# Shaping a nanobody against an ABM domain-containing protein

The target is an ABM domain-containing protein, and the site of interest is a largely helical surface where charged and nonpolar side chains sit close together.

Target sequence: MTKIYLTGTLTCPDEDIAVVRAALPDHIRLTRAEPGCLSFDIIETVPGTYKVDEIFANRAAFEAHQTRTRASDWYRITGQMARDFAVTEK

Starting nanobody: EVQLVESGGGVVQPGGSLRLSCAASGFTISSSTIYWYRQAAGIERELIAAILRNGITYYVDSVKGRFTISRDNSENTMYLQMNSLRAEDTGLYYCAREVRLSGGSLLVFLGSFSWGQGTLVTVSS

Predicted starting complex, target first:
Amino acid sequence: MTKIYLTGTLTCPDEDIAVVRAALPDHIRLTRAEPGCLSFDIIETVPGTYKVDEIFANRAAFEAHQTRTRASDWYRITGQMARDFAVTEK
Amino acid sequence: EVQLVESGGGVVQPGGSLRLSCAASGFTISSSTIYWYRQAAGIERELIAAILRNGITYYVDSVKGRFTISRDNSENTMYLQMNSLRAEDTGLYYCAREVRLSGGSLLVFLGSFSWGQGTLVTVSS
């Protein structure tokens, strides 16, 4: 069974931190409720830098997550922000 | 000097509408993320809406669908159109942008704002 792991950082401009913090709780809640989401953690390590760790049960679950995310308020706000993500299958 | 000045507040009945203005001077309004906050009596200021530099807007659930941000870059002004107003929308309304403050070793001030006097919105029968 091939799980999908995503890990990395999201960096937001200083001026956007308030709106990113406001949008984050719903993004976490909705992602954790998705079928096939095994783990989803976003932690603000310093102001404006977010460590992201995700585990999905399979490729289909990961792709469904990406689709929902691209339609979300979270992605509307953060989609152009710097990301340094690595995706692995195990 | 960088300033944001709020105006357009007033007294309206429930279900009414108001349009607030946030006039910018000393900078181009589209060059910064601009926030709307409100403060009801006895409560901390709360974020209600934002417009990012790229024009993307965000609204908290309590105002989503009723409030709309827009910018008029030719007037260097942001607006908040407030429709279907409710008693709980009563408060002082502020527009704000992040202010960078000098500090020694401290990365302080992410989310720090300089606050003006605000514009008062009263929703009552």

The site includes the target's acidic run D14, E15 and D16, the nonpolar I17, A18, V19, A22, A23 and I77, the basic R76, and P47 on a loop. Numbering is sequential along each chain rather than following an antibody scheme.

All structures here are computer models, and their binding effects are predicted rather than measured. Each design is built on the current lead and compared with it, beginning with the starting nanobody, which cannot be reliably placed on the target.

## Design 1: E98K/F109L

Against the starting nanobody, E98K/F109L is predicted to win on binding. In the binder's CDR3 loop, K98 rests against target D14 and E15, while L109 finds no consistent partner. Removing a negative charge beside two acids plausibly helps, though neither replacement is tested alone. This becomes the current lead.

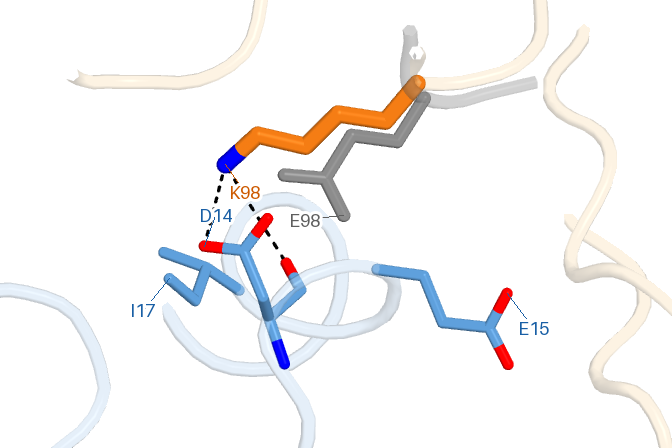
E98K, with the old side chain in gray, the new one in orange, and target D14, E15 and I17 in blue. Only one of the repeated predictions is pictured each time, with dashes for its possible hydrogen bonds; the text goes by what most predictions agree on, which may be fewer bonds.

## Design 2: T33S/I56T

If the binder is given T33S/I56T, it is expected to bind far worse. In the current lead, CDR1's T33 hydrogen-bonds to target E15 and D16, and CDR2's I56 leans on target R76. Both replacements trim nonpolar surface, but the variant's placement is too uncertain to say which contacts suffer.

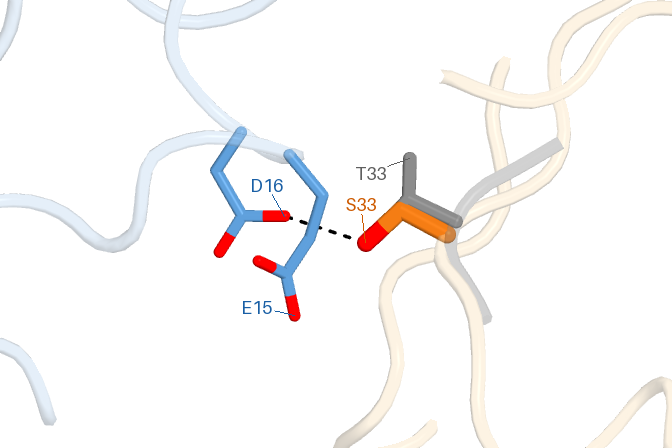
T33S beside target E15 and D16.

## Design 3: S32G/Y58F

Predicted affinity for S32G/Y58F goes up sharply. In CDR2, F58 keeps tyrosine's contacts with target V19, A22, A23 and I77 but gives up a hydrogen bond to A22's backbone. CDR1 position 32 only grazes target E15, before and after. Phenylalanine may suit the nonpolar patch better, and glycine may relax the loop, but the contacts don't explain so large a gain. Both replacements carry forward.

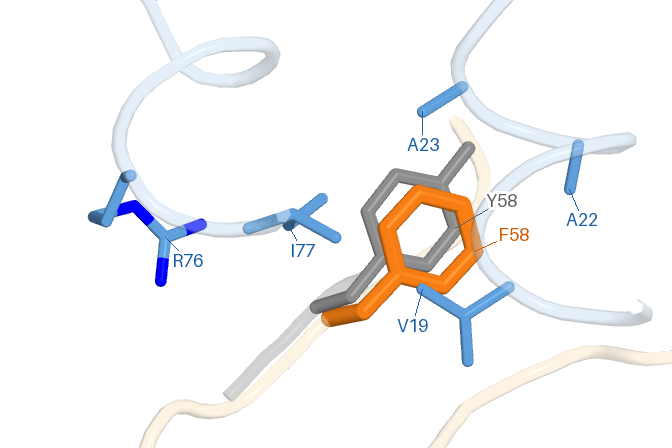
Y58F among target V19, A22, A23, R76 and I77.

## Design 4: G32Y/T33S

In the G32Y/T33S variant, the binder's modelled hold is far weaker. Despite its bulk, Y32 still only skims target E15. Binder S33 keeps the hydrogen bond to target D16 but loses threonine's backbone hydrogen bond and close contact with target E15, which may loosen CDR1.

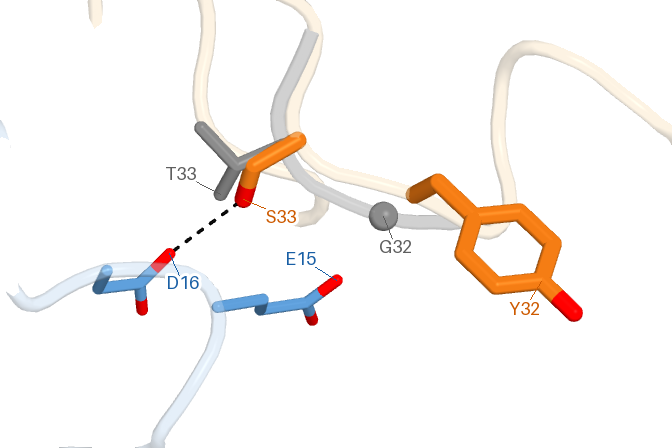
G32Y and T33S near target E15 and D16.

## Design 5: I56T/F58Y

With I56T/F58Y, predicted binding is weaker than in the current lead. Binder T56 still meets target R76, and Y58 restores the hydrogen bond to target A22, while binder T33 loses its backbone bond to target E15. Both replacements add a hydroxyl, and the regained bond may not repay the cost of taking polar groups out of water.

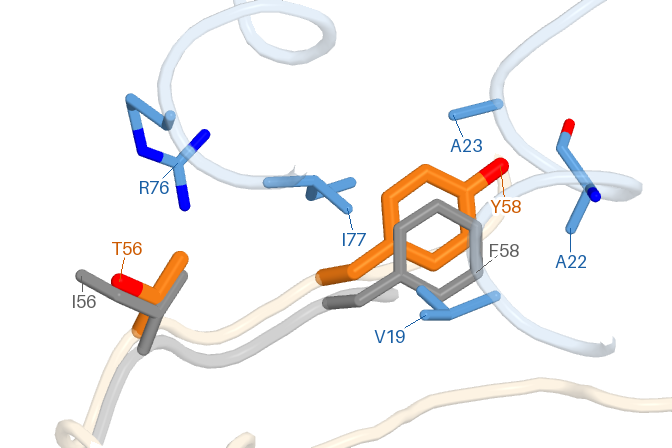
I56T and F58Y with target V19, A22, A23, R76 and I77.

## Design 6: G32Y/I56T

Against the current lead, G32Y/I56T is predicted to lose heavily on binding. Binder T56 reaches target I77 as well as R76, while Y32 adds no real contact. Next door, binder T33 lets go of target E15, suggesting that a large ring at position 32 may unsettle the loop.

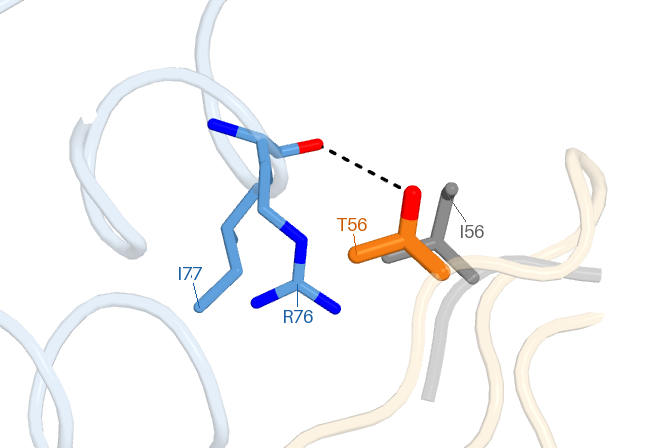
I56T beside target R76 and I77.

## Design 7: T33S/K98G

Given T33S/K98G, the nanobody is expected to bind far worse. In the current lead, K98 lies against target D14 and E15, forming a salt bridge with D14 and a hydrogen bond to its backbone. Glycine loses all of this, and S33 again lacks the backbone bond to target E15. Binder R100 takes over the salt bridge, apparently without making up the difference.

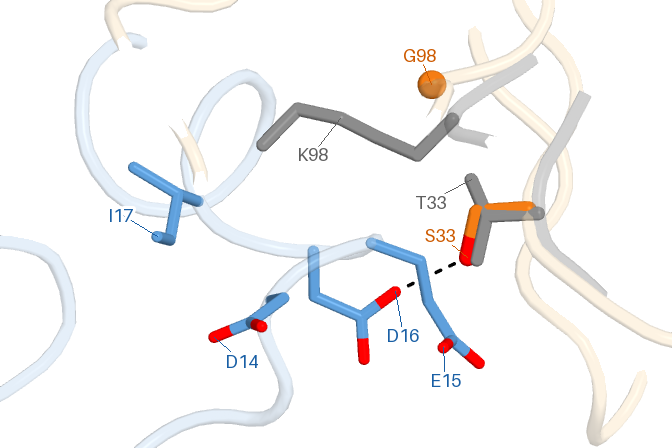
T33S and K98G with target D14, E15, D16 and I17.

## Design 8: K98F/V108D

Predicted affinity for K98F/V108D goes up. Binder F98 covers target D14 and E15 without lysine's polar bonds, suggesting that a broad side chain can serve here without a positive charge. CDR3 position 108 has no lasting target contact as either residue. Elsewhere, binder Y35 gains a hydrogen bond to target V19's backbone, and binder A50 and L52 settle against target V19 and I77 respectively. Credit belongs to the pair, and this becomes the current lead.

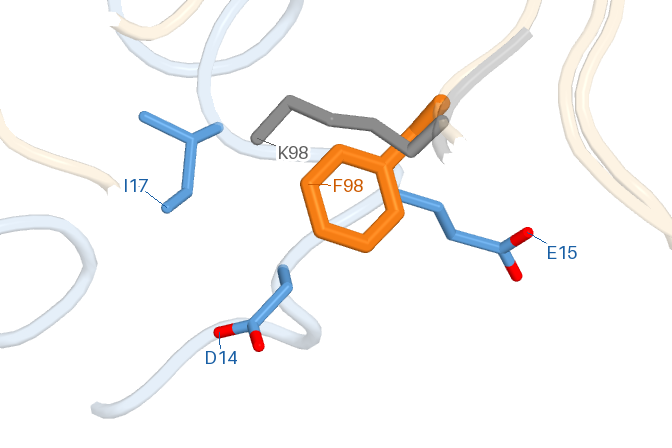
K98F beside target D14, E15 and I17.

## Design 9: L52W/L107M

In the L52W/L107M variant, the computed hold on the target is much weaker. CDR2's W52 keeps leucine's contacts with target V19 and I77 and adds D16, but binder Y35 parts from V19, perhaps crowded out by the larger ring. In CDR3, M107 only brushes target P47, where leucine sits snugly.

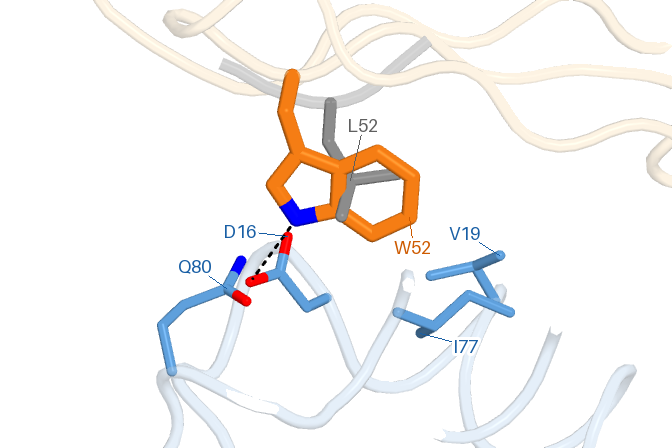
L52W among target D16, V19, I77 and Q80.

## Design 10: T33N/I56T

With T33N/I56T, modelled binding is weaker than in the current lead. Binder N33 still hydrogen-bonds to target E15 and D16, and T56 still touches target R76. The cost may be indirect, since binder Y35 loses its hydrogen bond to target V19 and binder A50 loses contact with the same residue.

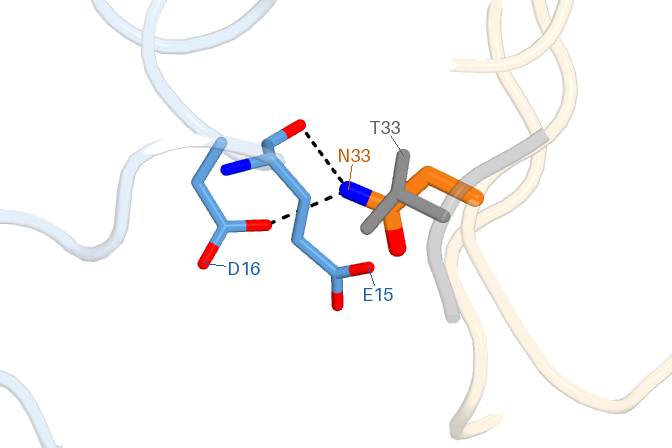
T33N beside target E15 and D16.

## Design 11: F98E/L109G

Against the current lead, F98E/L109G loses on predicted binding by a wide margin. Binder E98 keeps contact with target E15 but not D14, and probably suffers repulsion from both. Binder L109 lies against target I17 and A18 in the current lead, whereas glycine leaves that nonpolar surface and only grazes target R21.

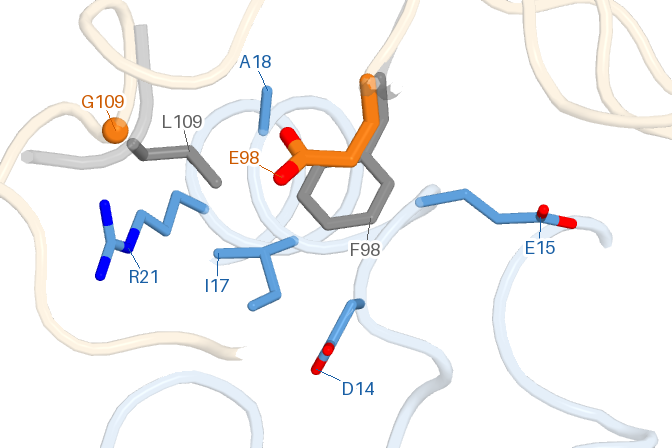
F98E and L109G with target D14, E15, I17, A18 and R21.

## Design 12: T33S/F98G

If the binder is given T33S/F98G, it is expected to bind much worse. G98 has no side chain to cover target D14 and E15, and S33 keeps its bond to target D16 but not the backbone bond to E15. Binder Y35 also separates from target V19. New contacts between binder L101 and target D14 seem a poor substitute.

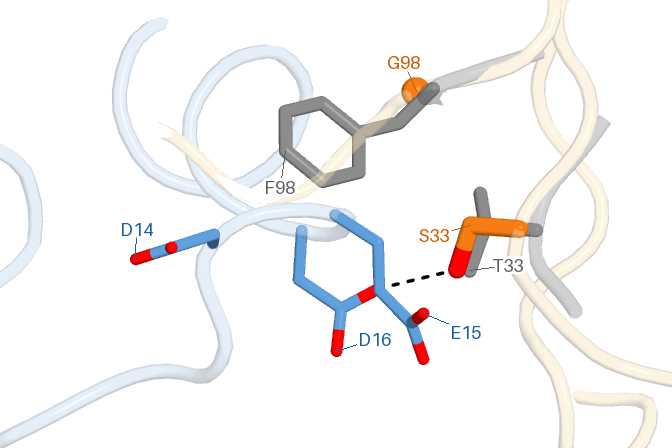
T33S and F98G near target D14, E15 and D16.

## Design 13: L52Y/T57Q

Predicted affinity for L52Y/T57Q drops steeply. In the current lead's CDR2, L52 nestles against target V19 and I77, and T57 makes a backbone hydrogen bond to target R76. Tyrosine may be too bulky at position 52, but with no dependable placement for the variant, that remains a guess.

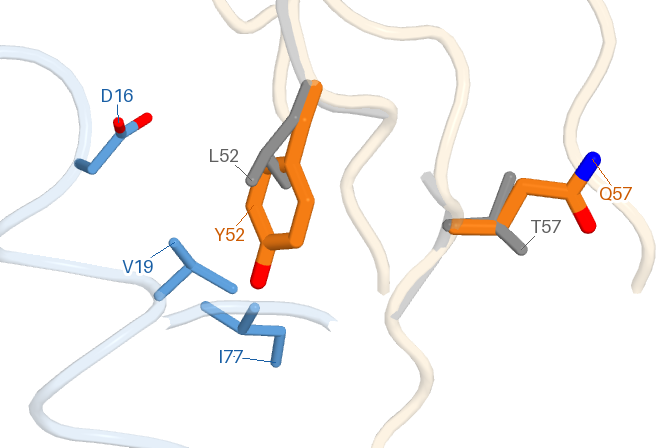
L52Y and T57Q laid onto the current lead's pose, with target D16, V19 and I77.

## Design 14: F98E/L107V

In the F98E/L107V variant, the binder's predicted hold is weaker. E98 again touches target E15 but not D14, and the shorter V107 no longer reliably reaches target P47. The result fits the idea that an acid at position 98 is a poor match for its acidic surroundings.

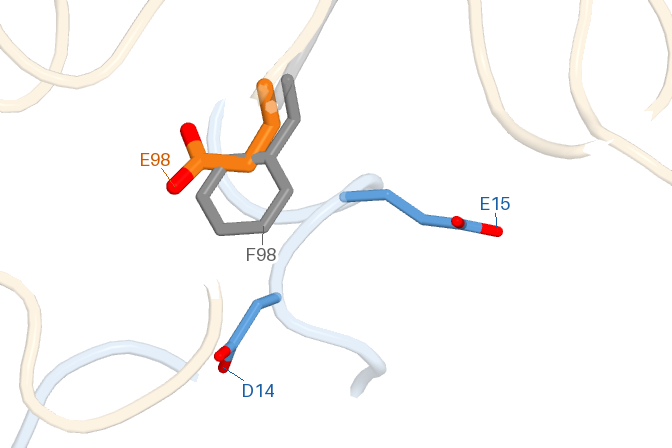
F98E beside target D14 and E15.

## Design 15: T33M/R100Q

With T33M/R100Q, computed binding is far weaker than in the current lead. Binder M33 touches target E15 and D16 but makes neither of threonine's hydrogen bonds, and binder Y35 loses target A18 and V19. CDR3's Q100 gives up only a glancing contact with target D14, though losing a positive charge near the acids may also matter.

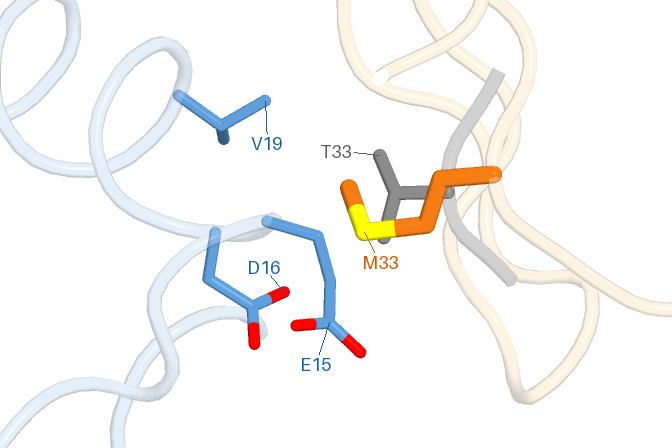
T33M with target E15, D16 and V19.

## Design 16: Y35W/L52F

Against the current lead, Y35W/L52F is predicted to lose badly on binding. CDR1's Y35 hydrogen-bonds to the backbone of target E15 and V19 and rests on A18 and V19, while binder L52 meets target V19 and I77. Enlarging both and removing the tyrosine hydroxyl may spoil this shared fit, though the variant cannot be placed with confidence.

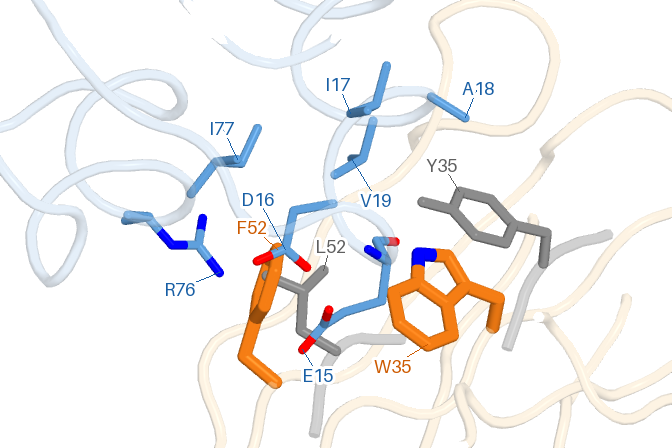
Y35W and L52F with target E15, A18, V19, I77 and neighboring residues.

## What this target wants from a binder

The best overall is design 8, which carries S32G/Y58F/E98F/V108D/F109L relative to the start. Its interface is confidently modelled, and it is predicted to bind far better than the starting nanobody.

Final sequence: EVQLVESGGGVVQPGGSLRLSCAASGFTISSGTIYWYRQAAGIERELIAAILRNGITFYVDSVKGRFTISRDNSENTMYLQMNSLRAEDTGLYYCARFVRLSGGSLLDLLGSFSWGQGTLVTVSS

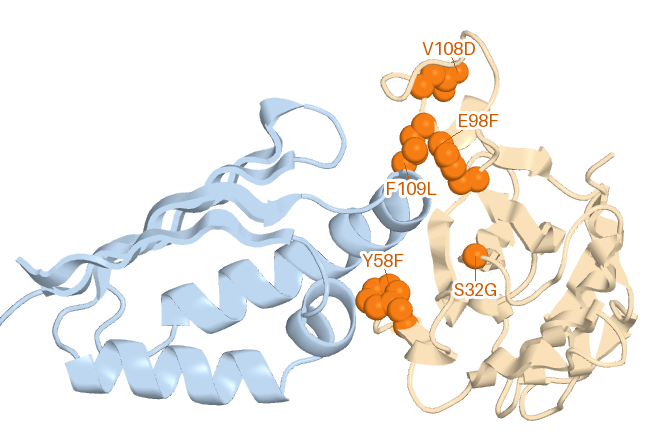
The final complex, with the target in pale blue, the binder in pale orange, and side chains that differ from the start as orange spheres.

Along the target's acidic run, the predictions favor a small hydrogen-bonding threonine at binder position 33, glycine beside it, and a broad phenylalanine at 98. On the nonpolar patch around target V19 and I77, they favor binder F58 and a moderately sized L52, with Y35 bonding to the target backbone and I56 against target R76. The binder's CDR3 leucines 106, 107 and 109 add cover over target P47, I17 and A18, while binder R53 and K64 form salt bridges with target E15 and D73 respectively.

Because every design pairs two replacements, these preferences are inferences. With that caution, the predictions argue against an acid or glycine at binder position 98, aromatic rings at 32 or 52, threonine at 56, and replacing T33, even with serine.